Interviewer: The target is subunit F of an A-type ATP synthase from unclassified Candidatus Micrarchaeota, and the binder is a nanobody.

Target sequence: MSKIAVIGDGETTLGFGLAGVRLCVSCDETNANEKVRELLANDEVGLVIMSQDALKWLSHKVRKQVDASVKPVVITIPGRTARESAGSAQLGRMIKRAIGVDLTKG

Starting nanobody: QVQLVESGGGVVQAGGSLRLSCAASGSIPGMAILAWYRQAPGNVRRLVAAILNDDGGTNYEDSVRGRFTISRDNAENTVSLQMNSLKPEDTAIYYCNVLNIDLERGEVERSWGQGTQVTVSS

Structure prediction before any mutation:
Amino acid sequence: MSKIAVIGDGETTLGFGLAGVRLCVSCDETNANEKVRELLANDEVGLVIMSQDALKWLSHKVRKQVDASVKPVVITIPGRTARESAGSAQLGRMIKRAIGVDLTKG
Amino acid sequence: QVQLVESGGGVVQAGGSLRLSCAASGSIPGMAILAWYRQAPGNVRRLVAAILNDDGGTNYEDSVRGRFTISRDNAENTVSLQMNSLKPEDTAIYYCNVLNIDLERGEVERSWGQGTQVTVSS
Repeated sequence: MSKIAVIGDGETTLGFGLAGVRLCVSCDETNANEKVRELLANDEVGLVIMSQDALKWLSHKVRKQVDASVKPVVITIPGRTARESAGSAQLGRMIKRAIGVDLTKG
Repeated sequence: QVQLVESGGGVVQAGGSLRLSCAASGSIPGMAILAWYRQAPGNVRRLVAAILNDDGGTNYEDSVRGRFTISRDNAENTVSLQMNSLKPEDTAIYYCNVLNIDLERGEVERSWGQGTQVTVSS
């Protein structure tokens, strides 16, 4: 049993928090690398939902760690879509779409 | 927690085909991702293919796209990986994986099979 975590800008994390995600990590360009590394190392986390903005802030090295991660599974979403998704059903559709996008980036 | 048992691995010549199967015990509820991962000697385990439980949407790693097909049989409670045009670099232990996603509780549960060896000889 593992937790779902969200990492992204403040609006993204607010939206997911309202939808019921308890582990939300706000980051910016100055601290994204460290915050992501901490999530990847957290044994209690099984799925990380990452905004595309947070992904853009990552160094090449950290981005490779994200791409290789099996636990947690990391998926990316557009930040605007996260802000527009208020209900758990809408969140579910967004996660399915993001999983499809991430798997195609091989 | 779902228990997973893989089958169908073996030794095959390059250009050949294999079909892996993964039997799941119990029902796989709600939102879930069913997937095959592989781990080549000396490398990390990597995603090969995934299928969404509810709508059957599929995705593939680029190196296998067009050669591998993941499918689900709900009546048999199995997920399969058809592997065509096999290459030596496909040699790996292949693992079945189920990720159950509970959005209301903010939790996931991951289950792994024991793995099945696929060896592609030149």

What is the site like?

Designer: It spans strands carrying target Ser2, Ile4, Leu47 and Val73, loops with Gly20 to Arg22 and Val70, and helical residues from Leu91 to Thr104. Numbering runs sequentially along each chain, without an antibody scheme. All structures and outcomes here come from computation, not from experiment.

Interviewer: The starting nanobody is our working design. What happens when it takes L99I and G106N, in CDR3?

Designer: The mutant ranks worse. One mutation moves a branch nearer the backbone and the other adds an amide, but neither this mutant nor the starting nanobody is placed reliably on the target, so contacts offer no explanation.

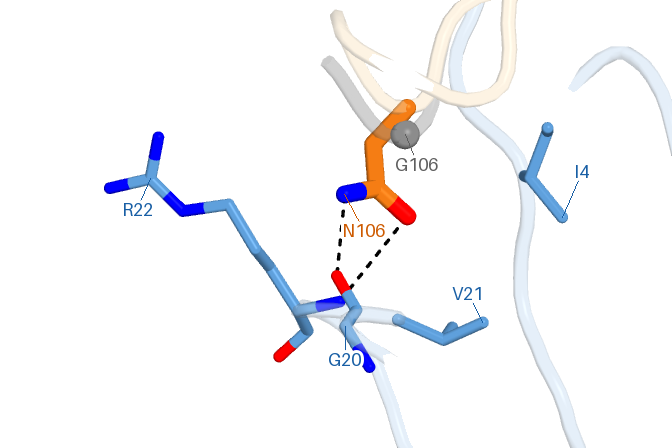
G106N near target Ile4 and Gly20 to Arg22, with the old side chain gray, the new orange and target residues blue. In every panel, a dashed line is a polar contact in that particular model; the text goes by what most predictions agree on, which may be fewer bonds.

Interviewer: What about L103V, in the same loop?

Designer: It ranks about the same and is not kept. The side chain is shorter and still hydrophobic, and the nanobody's placement remains uncertain.

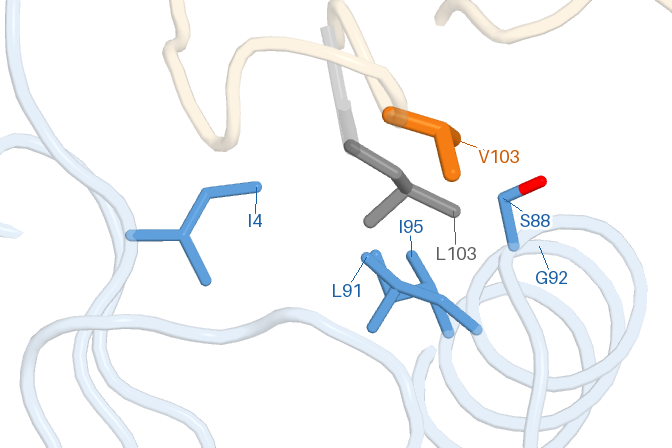
L103V with target Leu91, Gly92 and Ile95.

Interviewer: And R110W?

Designer: That ranks worse. A bulky aromatic ring replaces a long, charged CDR3 side chain, with no dependable interface to inspect before or after.

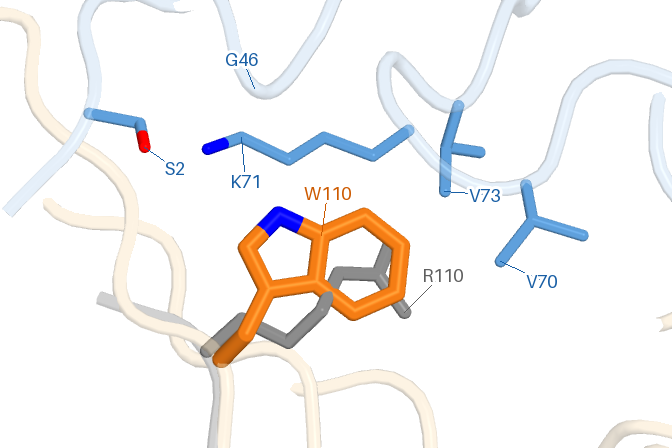
R110W with target Gly46, Val70 and Val73.

Interviewer: How does R110S fare?

Designer: It ranks better and becomes the working design. The nanobody now has a credible placement, with its Ser110 just grazing target Val70 and Val73. Since serine contributes so little contact, the likely benefit is room: arginine and tryptophan may both be too large here.

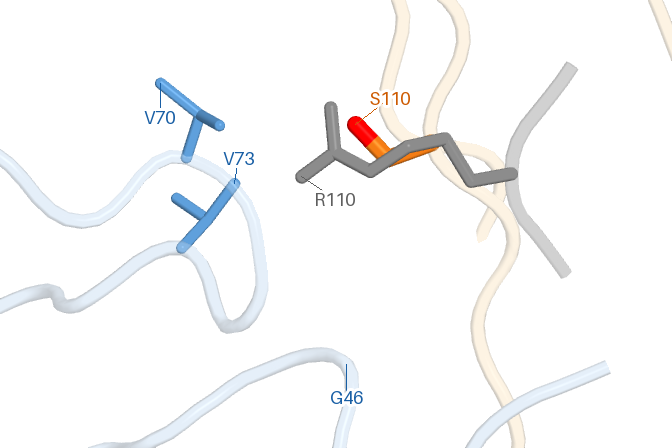
R110S with target Gly46, Val70 and Val73.

Interviewer: What about D55Q in CDR2 with V108I in CDR3?

Designer: The pair ranks far worse. Beforehand, binder Asp55 forms a salt bridge with target Lys96, while binder Val108 makes a backbone hydrogen bond with target Ser2 and nestles against Ser2, Ile4, Gly46 and Leu47. Afterwards, the placement is unreliable. Lost charge or crowding by isoleucine could each be responsible.

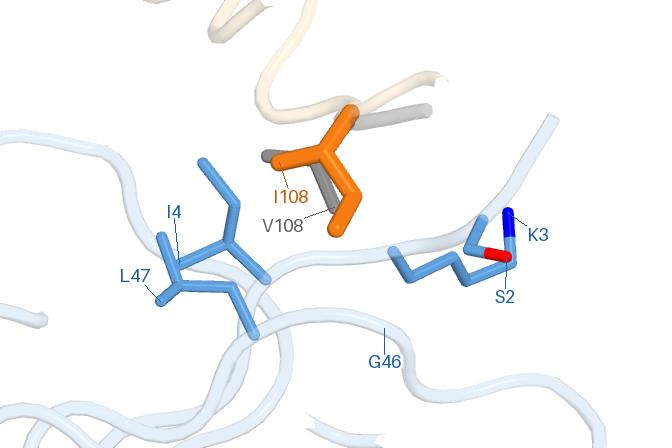
V108I with target Ser2, Ile4, Gly46 and Leu47.

Interviewer: And L99A alone?

Designer: It ranks far worse. Binder Leu99 rests against target Leu47, and with alanine there is no longer a well-defined complex. A methyl group probably cannot reach the hydrophobic surface that leucine covers.

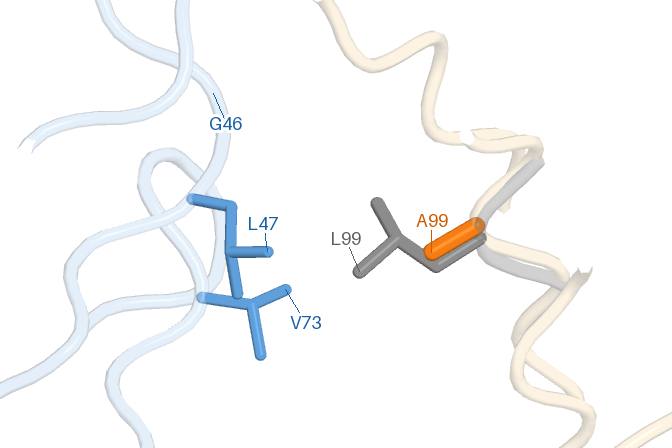
L99A with target Gly46, Leu47 and Val73.

Interviewer: What comes of G57A in CDR2 with G106Q in CDR3?

Designer: This mutant ranks better, and both mutations carry forward. Binder Gln106 keeps glycine's backbone hydrogen bond with target Ile4, adds hydrogen bonds to the backbone of target Gly20 and Arg22, and lies against Val21 and Arg22. Binder Ala57 brushes target Ile99, where glycine had no consistent contact. The Asp55 salt bridge goes, as does binder Arg46's contact with target Asp67. Glutamine's amide seems well suited to that target loop, but the mutations' effects are not separated.

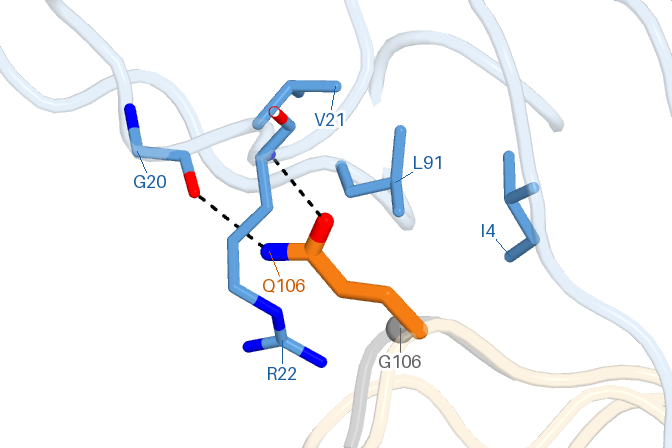
G106Q with target Ile4, Gly20, Val21 and Arg22.

Interviewer: What about D55I together with L103V?

Designer: It ranks far better and is the new working design. Binder Val103 keeps leucine's contacts with target Leu91 and Gly92 and adds Ile95. Binder Ile55 skims target Lys96, as aspartate did, and also Gly100. Elsewhere, binder Asn59 gains a backbone hydrogen bond with target Leu103, while binder Met31 leaves target Gly92 and Ile95, and binder Leu52 leaves Lys96. This suggests a resettling along the helical region. L103V alone made little difference in the poorly placed starting nanobody, so neither mutation can take sole credit.

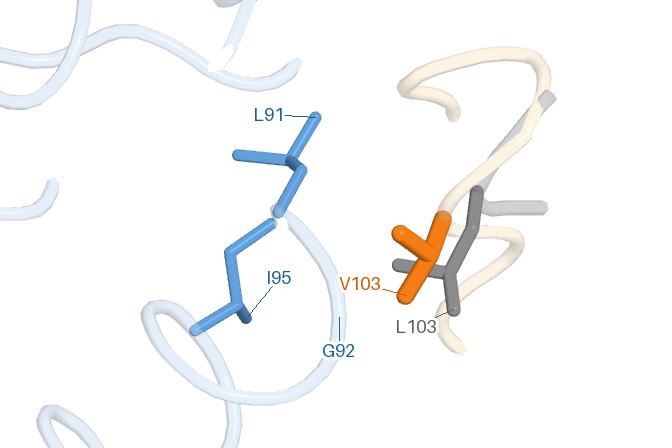
L103V with target Leu91, Gly92 and Ile95.

Interviewer: How about E104K and V108A, both in CDR3?

Designer: Together they rank far worse. Binder Glu104 lightly touches target Arg22, whereas lysine finds no stable partner. Binder Ala108 retains the backbone bond with target Ser2, but of valine's packing partners only Leu47 remains. The Asn59 backbone bond is also lost. Underfilling the hydrophobic patch, or putting a positive charge near Arg22, might explain it.

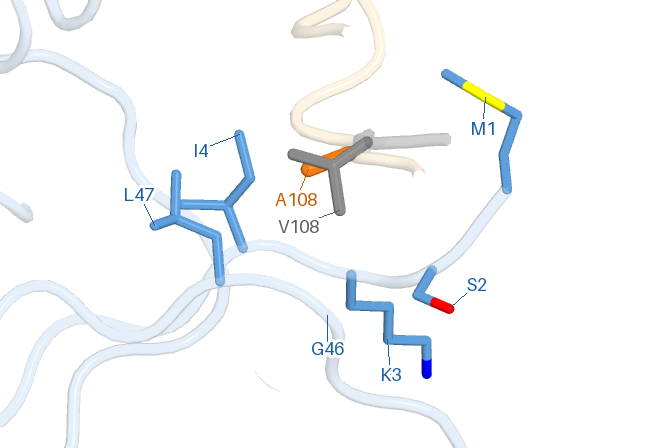
V108A with target Ser2, Ile4, Gly46 and Leu47.

Interviewer: And V103I?

Designer: The ranking is essentially unchanged, so valine stays. Isoleucine meets the same target residues, Leu91, Gly92 and Ile95, and its extra carbon appears to be tolerated without adding anything.

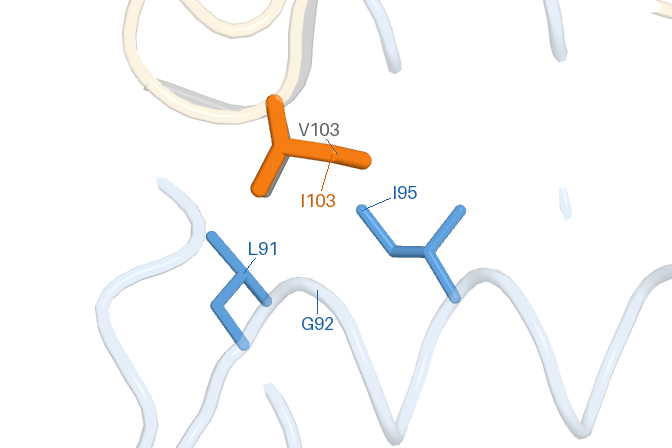
V103I with target Leu91, Gly92 and Ile95.

Interviewer: What do N59Q in CDR2 and E109D in CDR3 do?

Designer: They rank far worse. Binder Gln59 still lies against target Leu103 but lacks asparagine's backbone hydrogen bond to it, while binder Asp109 contacts target Met1 as glutamate did. Binder Val103 also loses target Ile95. Both mutations preserve the chemistry and alter the length, and either might disturb the backbone's alignment.

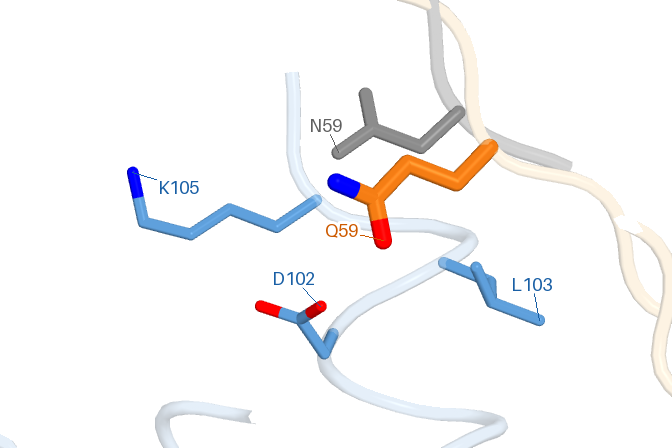
N59Q with target Asp102, Leu103 and Lys105.

Interviewer: What about M31W in CDR1 with T58W in CDR2?

Designer: That mutant ranks far worse. Binder Met31 leans on target Lys96, but Trp31 only grazes Arg97. Binder Thr58 brushes target Leu103 and Thr104, while Trp58 has no lasting contact. Binder Asp54's packing on Lys96 and the Asn59 backbone bond both disappear. Neither large ring seems to find a pocket.

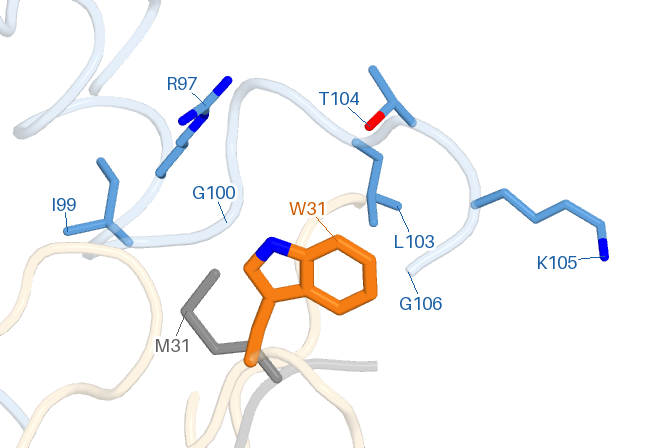
M31W with target Arg97, Ile99, Gly100 and Leu103.

Interviewer: And L99F with Q106R?

Designer: The combination ranks far worse. Binder Leu99 now sits against target Val73, and phenylalanine adds Gly46 and Leu47. Binder Arg106, however, keeps the hydrogen bond to target Gly20 while losing those to Ile4 and Arg22. Backbone bonds from binder Asn59 and Arg105 go too. The added packing apparently fails to compensate, though either mutation could cause the disruption.

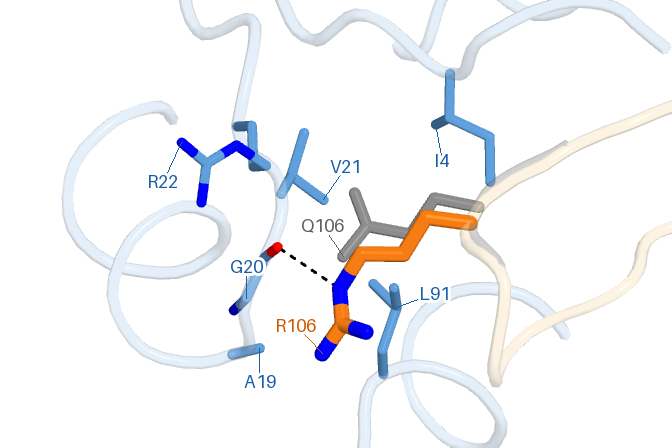
Q106R with target Ile4, Gly20, Arg22 and Leu91.

Interviewer: How does I101V, in CDR3, compare?

Designer: It ranks far worse. Binder Ile101 has only glancing contacts with target Ile4, Leu47 and Ile99, and valine has similarly light ones with Ile4 and Ile95. Binder Val103 loses Ile95 while binder Met31 gains it. These modest changes don't explain so large a drop.

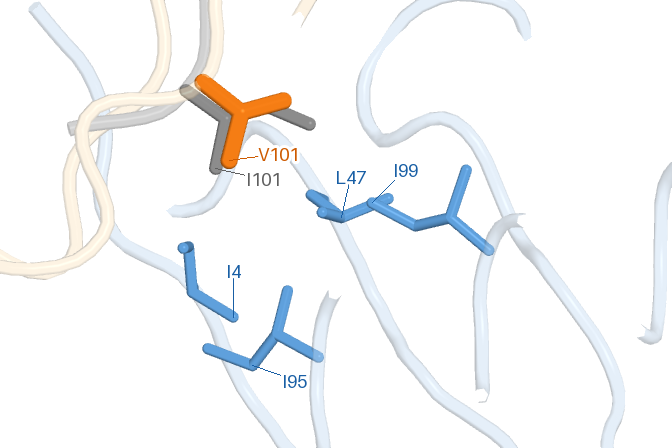
I101V with target Ile4, Leu47, Ile95 and Ile99.

Interviewer: What about R105N, further along that loop?

Designer: It ranks about level, and arginine stays. Both binder residues make a backbone hydrogen bond to target Arg22, which probably explains why the swap matters little.

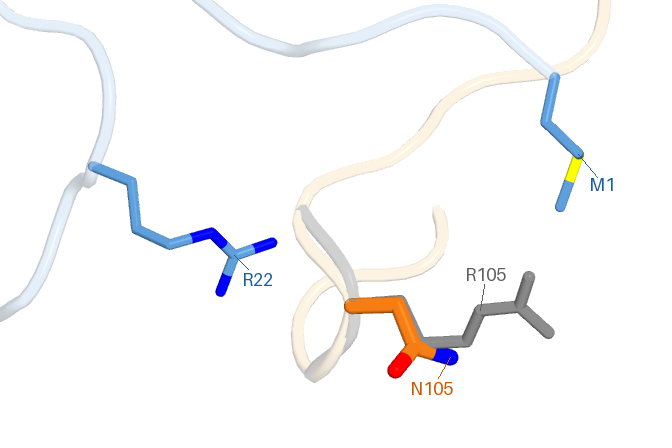
R105N with target Met1 and Arg22.

Interviewer: And V108R?

Designer: This one ranks far worse. Valine's fit against target Ser2, Ile4, Gly46 and Leu47 gives way to an uncertain placement of the whole nanobody. A long, charged side chain probably cannot be accommodated on that compact, largely nonpolar patch.

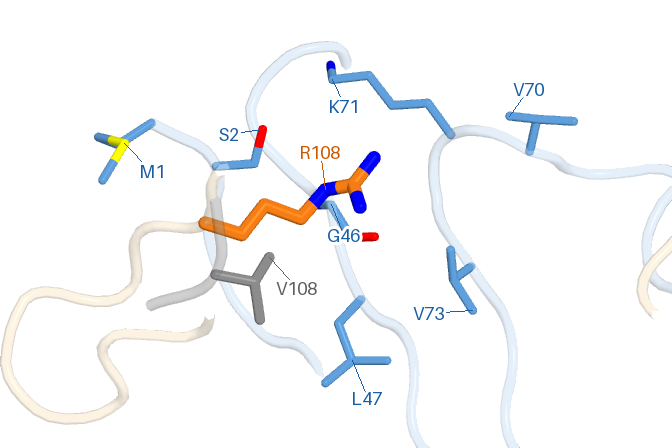
V108R with target Ser2, Gly46, Leu47 and Val73.

Interviewer: What happens with I101W?

Designer: It ranks far worse. Isoleucine's light contacts with target Ile4, Leu47 and Ile99 are replaced by a complex too uncertain to interpret. Since smaller valine also fares badly, this position seems to need a particular size and shape as well as hydrophobicity.

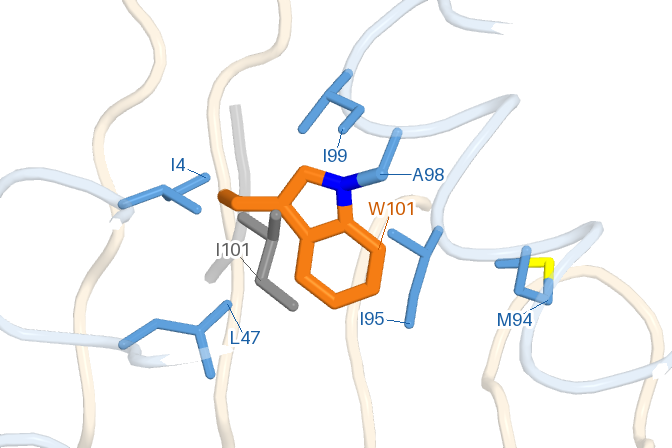
I101W with target Ile4, Leu47, Ile95 and Ile99.

Interviewer: And D54M in CDR2 with V103M?

Designer: The mutant ranks far worse. Binder Asp54 packs against target Lys96 and forms a salt bridge with it, whereas Met54 contacts target Met94. Binder Met103 trades valine's partners, Leu91, Gly92 and Ile95, for target Ile4 and Ile99. The nanobody shifts, and its Met31 loses target Lys96 while its Ile33 and Leu52 lose target Ile99. The missing charge, the longer side chains or both may drive that movement.

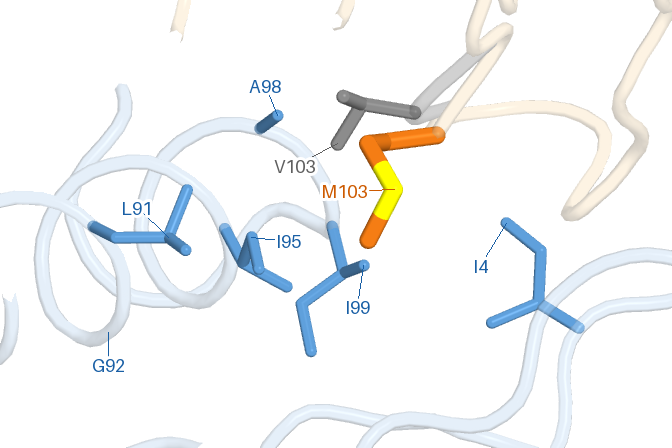
V103M with target Ile4, Leu91, Ile95 and Ile99.

Interviewer: Which design comes out best overall?

Designer: The working design carrying D55I, G57A, L103V, G106Q and R110S. It ranks far better than the start, and its interface is predicted with confidence.

Its sequence: QVQLVESGGGVVQAGGSLRLSCAASGSIPGMAILAWYRQAPGNVRRLVAAILNDIGATNYEDSVRGRFTISRDNAENTVSLQMNSLKPEDTAIYYCNVLNIDVERQEVESSWGQGTQVTVSS

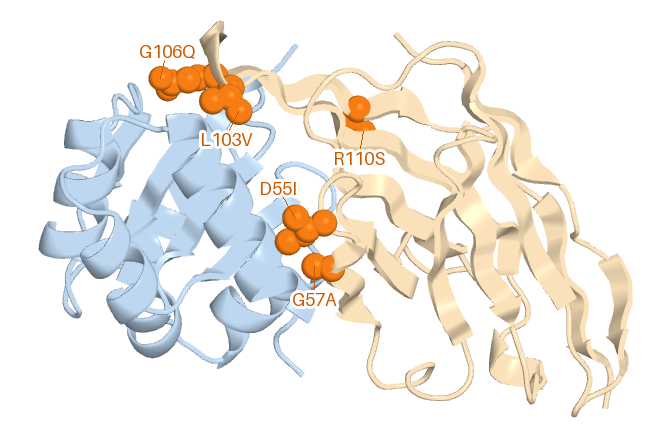
The final complex, with the target pale blue, the binder pale orange and side chains that differ from the start as orange spheres.

Interviewer: So what does this target want from a binder?

Designer: The predictions favor a CDR3 that pairs with the target's first strand, through backbone bonds from binder Gln106 to target Ile4 and binder Val108 to target Ser2. Glutamine also offers an amide to the backbone of the neighbouring target loop, and valine supplies compact hydrophobic packing. Around them, the favored binder residues are leucine at 99, isoleucine at 101, valine or isoleucine at 103 against the helix, and a small serine at 110. Position 105 accepts arginine or asparagine.

Outside CDR3, the modelled interface uses binder Asp54's negative charge and Met31's packing at target Lys96, hydrophobic binder Ile33 and Leu52 at target Ile99, and binder Asn59's backbone at target Leu103. Framework Tyr37 and Trp112 cover target Val70. No single mutation isolates those contributions.

The predictions disfavor bulk at binder positions 101 and 110, arginine at 108, and trimming at 99 or 101. Paired mutations that lose the backbone bonds also rank poorly, even when they add packing elsewhere.